The binder covers a long, largely hydrophobic face of an ESAT-6-like protein, formed by two helices and the loop between them. Leucines, alanines and aromatic rings line this surface, with charged and polar side chains among and beside them.

The target sequence is: MDHGVLVVNFAALQQASADIQKALNNLESQLGQLERDAAPLVASWAGEAREAYEQRQTRWRSASQDLQAMLRDIKLAVDDSAADYLDTEKRNVNLFQ

The starting design, an 87-residue minibinder, is: RSLEALIEEAEELAFSLVPEPRREGDPGEDADDNDDDELEEIARESKSGPGGDDSDIEQFKKLDRYLSRREEVLVQQVVDALQRLKR

A model of the two together, with the target as the first chain:
């Protein structure tokens, strides 16, 4: 079976999984770095500015964690699809008798 | 459910994280986020001469702008990866 579409689909799945993993790594790393860098500045604030920042970060942290969980689920589904595709390709050679 | 449904949910959430760039201005002007010194400058202003409540609020606005731009880059990477899956 030598369809270019099938080959492109497998390579596209592998690339998408790598892109998702990179995005996950960046989210985790950058969010931590940004909070660490901002913490001394925010600690110097009193009242309204500090509360506004904390409310903003609570929203972003919650939504970011939800997005990361969704990306993990998507990556698992993509990886499962890629593995299934590879299995089918190998079984085409393997003779079930 | 289906992988397509998962992608749509993730895209909606990603769009929520970047709630329509606030049209703060064109991305081509001084809104360029290449300047990592902005965070350090914000901190230095706090030490050199705070203007009371206005100073804290101004620092928050600058920090919010900086964080939003960094977060938009991360979200765009997520969107790009998801769009590749939809092909």

The binder's third helix supplies most of the interface, its first lies against the target's second helix, and its second reaches the stretch just before the target's loop. All structures and binding outcomes here come from computation, and none has been measured. Each step makes its swaps on the running best, initially the starting design. Residues belong to the binder unless assigned to the target.

We begin with Q59G+D64N in helix 3. Q59 lies against target W45 and hydrogen-bonds to it, while D64 forms a salt bridge with target R56. Set against the running best, the variant is predicted to bind about the same, and is not kept. Glycine hardly reaches the tryptophan, and N64 holds the arginine by a hydrogen bond. New contacts elsewhere, with target Y53 and W60, may offset what is lost.

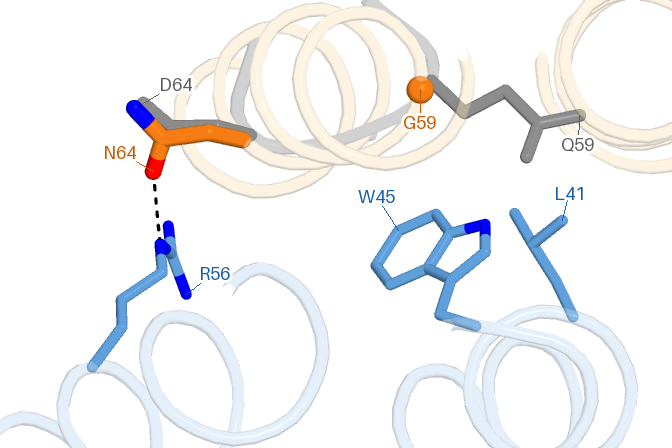
Q59G+D64N beside target L41, W45 and R56, with old side chains gray, new ones orange and target residues blue. The close-ups each come from a single predicted structure, whose polar contacts are dashed; the discussion ignores those that don't recur across predictions.

S46T alters a helix 2 serine that has no consistent contact with the target. Predicted binding holds steady, and the running best stands. Threonine finds no lasting partner either, so its extra methyl probably has little to act on.

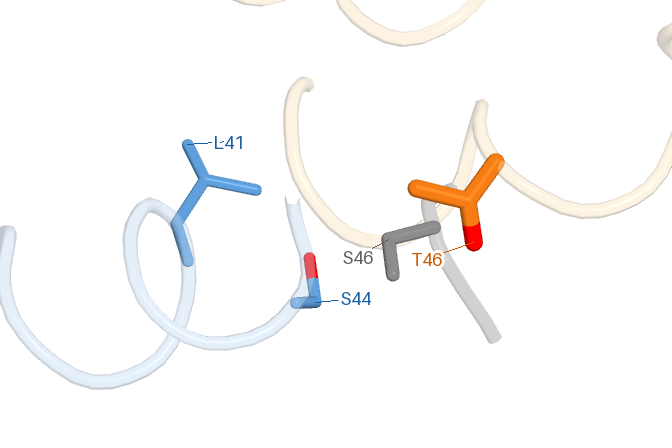
S46T with target L41 and S44.

L17Y replaces a helix 1 leucine resting on target W60 and A63. The outcome is a predicted loss of binding, so leucine stays. Tyrosine touches the same residues, with some rearrangement elsewhere. Its larger, rigid ring may fit less comfortably, though the contacts alone do not explain the loss.

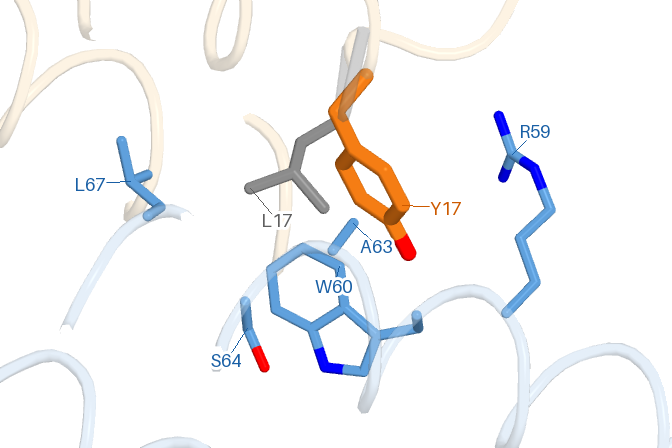
L17Y among target R59, W60, A63, S64 and L67.

Next comes A43Y+Q59L. A43, in helix 2, only grazes target L41, and Q59 has its packing and hydrogen bond with target W45. With these swaps built in, the target is expected to find the binder a tighter partner, and the pair enters the running best. Y43 lies over target P40 and L41 and hydrogen-bonds to the backbone of target D37 and L41, while L59 keeps a nonpolar contact with the tryptophan. I57 also reaches target E48. Tyrosine plausibly covers surface that alanine leaves bare, but the two swaps' contributions cannot be separated.

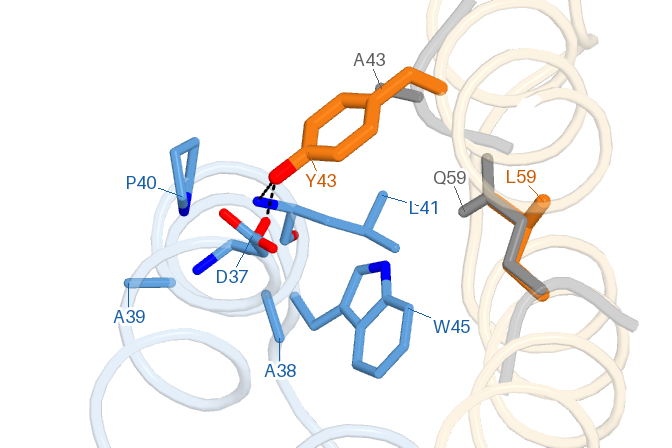
A43Y+Q59L with target D37 through L41 and W45.

D64N, now alone, removes the charge from the aspartate paired with target R56. According to the prediction, it makes the binder no better or worse at holding the target, and D64 stays. A hydrogen bond again replaces the salt bridge, perhaps at little cost because E71 also pairs with that arginine.

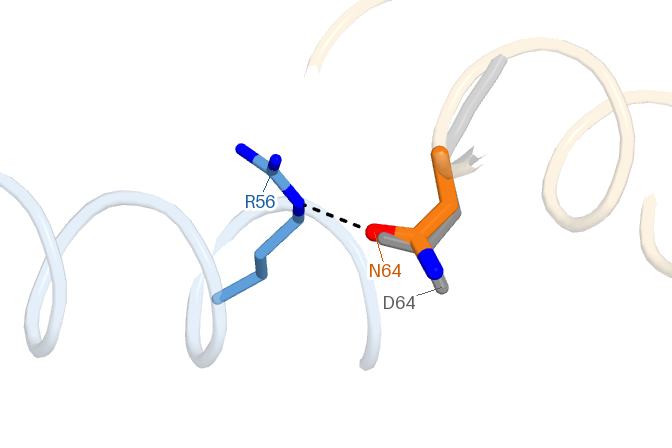
D64N next to target R56.

S68D puts a carboxylate in helix 3, where serine hydrogen-bonds to target R56. So, the variant versus the running best: their modelled binding is about equal, and serine is retained. D68 makes a salt bridge to the arginine, but with D64 and E71 already there, another acid is probably redundant.

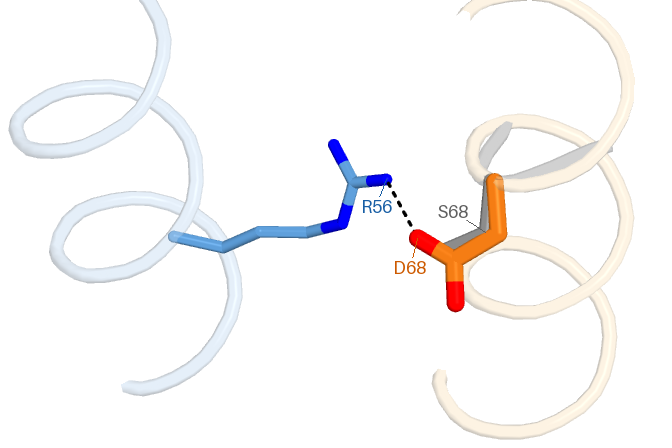
S68D next to target R56.

In I42T+L63A, the helix 2 isoleucine only brushes target L41, whereas the helix 3 leucine nestles against target A38, W45 and Y53. Computed binding deteriorates sharply versus the running best, and the pair is dropped. T42 now packs against target L41, but the new alanine reaches only target W45, and Y43 loses its hydrogen bonds to the target backbone. An underfilled hydrophobic pocket is the likely cause, although I42T may contribute.

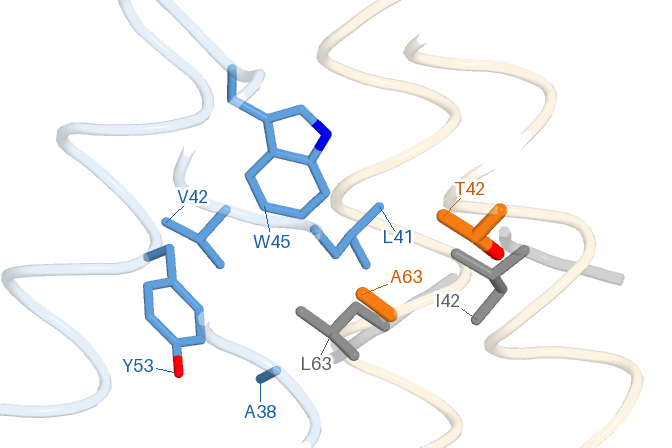
I42T+L63A among target A38, L41, V42, W45 and Y53.

Y43F+L63W removes the hydroxyl from the tyrosine bonded to the backbone of target D37 and L41, and enlarges the leucine touching target A38, W45 and Y53. The result is a loss of predicted binding, so neither swap is kept. F43 preserves the packing without the hydrogen bonds. W63 gains target D37 and L41 but gives up target W45. The missing bonds, an awkwardly large indole, or both could be responsible.

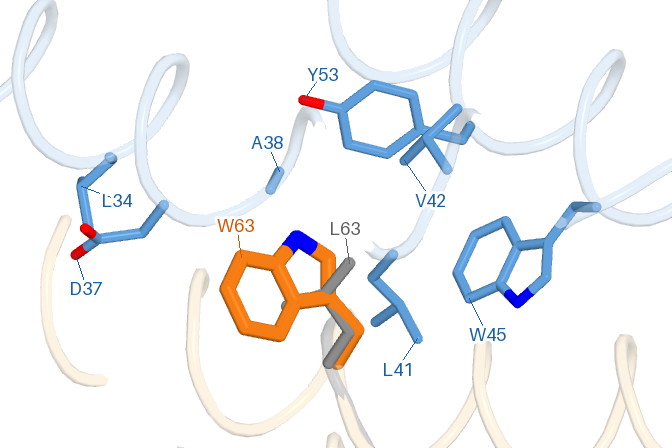
L63W with target L34, D37, A38, L41, W45 and Y53.

L17W+E71V changes two neighbours of target W60. L17 also touches target A63, and E71, in helix 3, forms a salt bridge with target R56. The target is predicted to find this variant a looser partner, and the running best stands. W17 spreads onto target L31, S64 and L67, while V71 still touches target W60 but cannot pair with the arginine. The lost bridge may matter, and so may bulk at 17, as L17Y suggests.

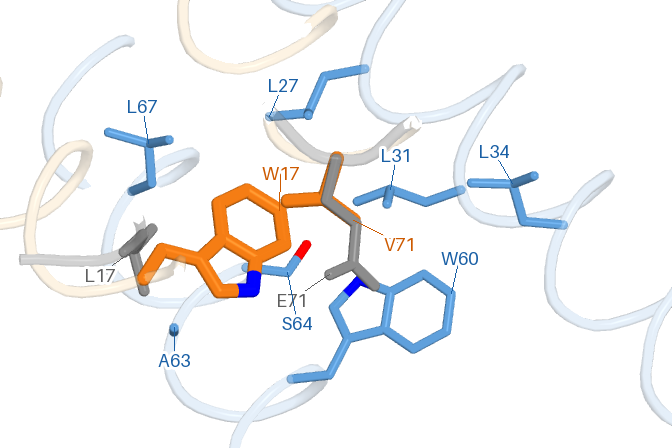
L17W+E71V with target L31, W60, A63, S64 and L67.

A81L extends an alanine near the end of helix 3 that contacts target D19. By the prediction, it makes the binder better at holding the target, and it is carried forward. L81 keeps that contact and reaches target I20, which L85 now also touches while letting go of target V78. The gain probably comes from burying more of the isoleucine's nonpolar surface.

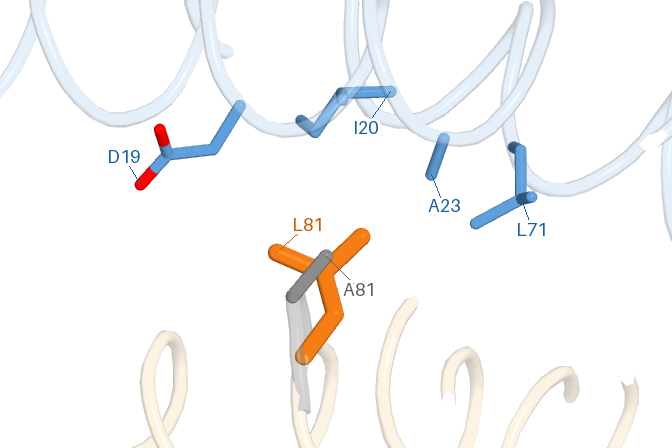
A81L beside target D19, I20, A23 and L71.

F60Y adds a hydroxyl to the helix 3 ring seated among target W45, A52, Y53 and R56. Compared with the running best, the variant is computed to bind much the same, so phenylalanine remains. Y60 keeps those neighbours and adds target A49, suggesting that the shared ring does the useful work.

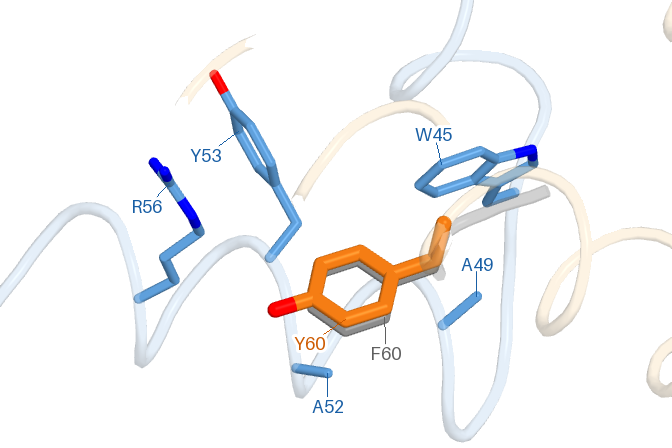
F60Y among target W45, A49, A52, Y53 and R56.

L63E introduces a charge where leucine meets target A38, W45 and Y53. Predicted binding falls far below that of the running best, and the swap is discarded. E63 hydrogen-bonds to target W45 and touches target L41, but leaves target A38 and Y53, while helix 2 loses contact with target D37 and P40. A hydrogen bond is unlikely to repay the cost of stripping water from a carboxylate in so nonpolar a pocket.

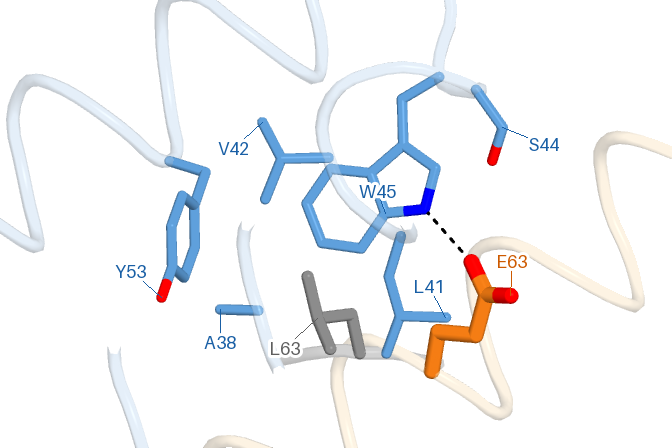
L63E with target A38, L41, V42, S44, W45 and Y53.

L13F changes a helix 1 leucine lying against target D66, L67 and M70. The outcome is a gain in modelled binding, and F13 joins the running best. The ring retains those partners and extends to target A63, although L3 loses target I74 and L17 loses target W60. A broad, flat side chain seems to cover this patch more fully.

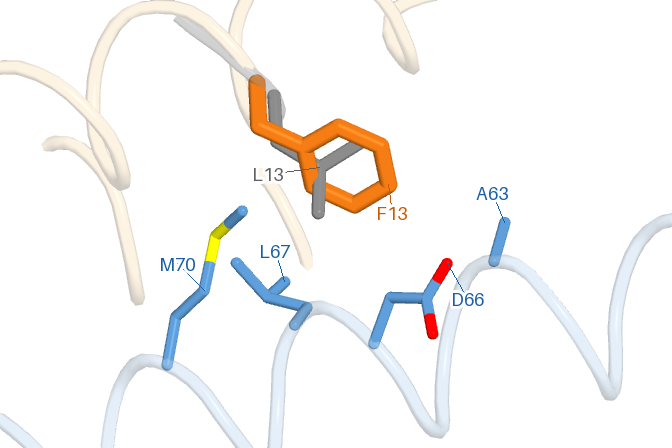
L13F against target A63, D66, L67 and M70.

I57M swaps a helix 3 isoleucine that touches target E48. With methionine there, the target is expected to find an essentially unchanged partner, so isoleucine stays. M57 also reaches target A49, but ordering a flexible side chain may cancel that small benefit.

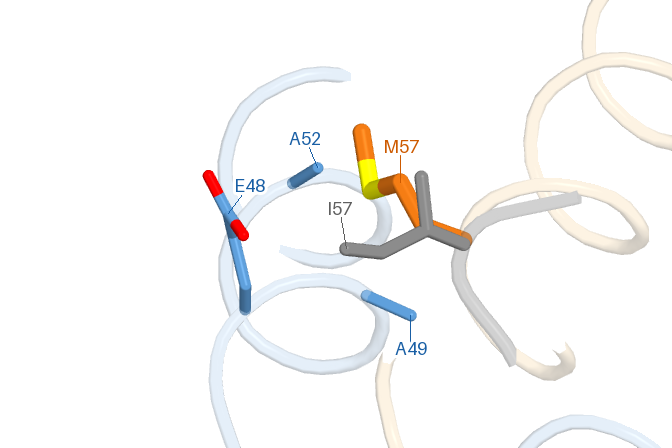
I57M near target E48, A49 and A52.

F60Y returns on the design carrying F13, where the phenylalanine still contacts target W45, A52, Y53 and R56. The prediction has the binder holding the target about as well as before, and the swap is set aside. Tyrosine has exactly the same partners, and its hydroxyl apparently adds little.

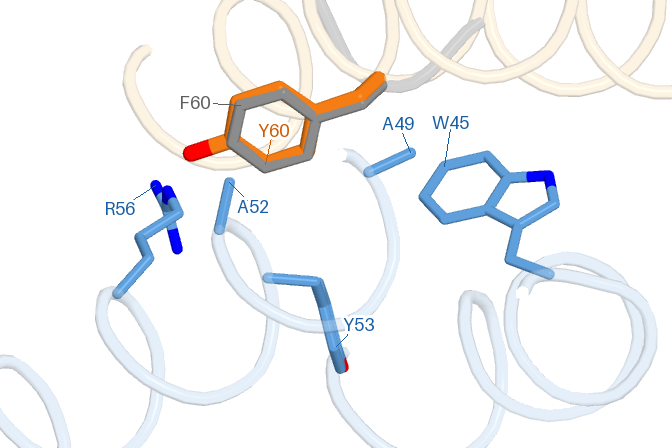
F60Y with target W45, A49, A52, Y53 and R56.

D56E+V78I enlarges two helix 3 side chains by a carbon each. D56 leans on target W45, and V78 on target L27, L67 and L71. Variant and running best are predicted to bind alike, and the pair is not adopted. E56 adds a hydrogen bond to the backbone of target A46, while I78 loses target L27, which L74 picks up. The changes may be minor or may cancel.

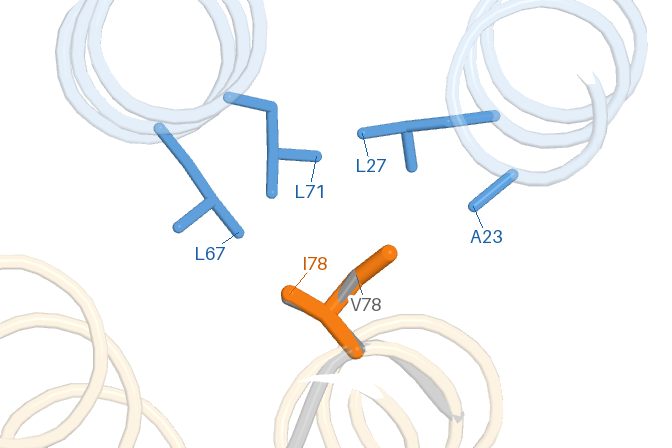
V78I among target A23, L27, L67 and L71.

The overall best design carries L13F+A43Y+Q59L+A81L. It is predicted to bind far better than the start, with a confidently modelled interface.

Its sequence is: RSLEALIEEAEEFAFSLVPEPRREGDPGEDADDNDDDELEEIYRESKSGPGGDDSDIELFKKLDRYLSRREEVLVQQVVDLLQRLKR

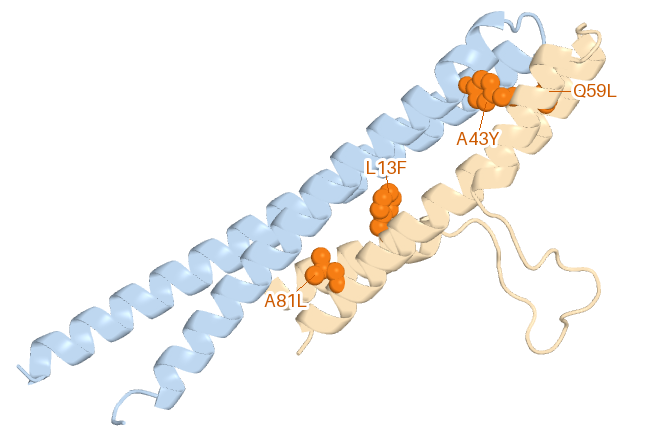
The whole final complex, with the target pale blue, the binder pale orange and side chains that differ from the start as orange spheres.

The predictions favor a hydrophobic core on helix 3, extended by larger side chains where there is room. At the patch around target W45 and Y53, that means leucine at 63 and an aromatic ring at 60, either phenylalanine or tyrosine. Beyond it, they favor phenylalanine at 13 against target A63 through M70, and leucine at 81 against target I20. Tyrosine at 43, which both packs and bonds to the target backbone, is favored together with leucine at 59. Target R56 is served by D64, S68 and E71, where neutralizing 64 or adding an acid at 68 changes little.

The predictions argue most strongly against glutamate at 63, and against alanine there, tried only alongside I42T. They also disfavor tyrosine at 17, tryptophan at 17 combined with loss of the E71 salt bridge, and tryptophan at 63 combined with loss of the Y43 hydroxyl. Extra contacts alone do not ensure a predicted gain, so added bulk is best placed where it covers nonpolar surface and leaves the core packing and nearby polar bonds intact.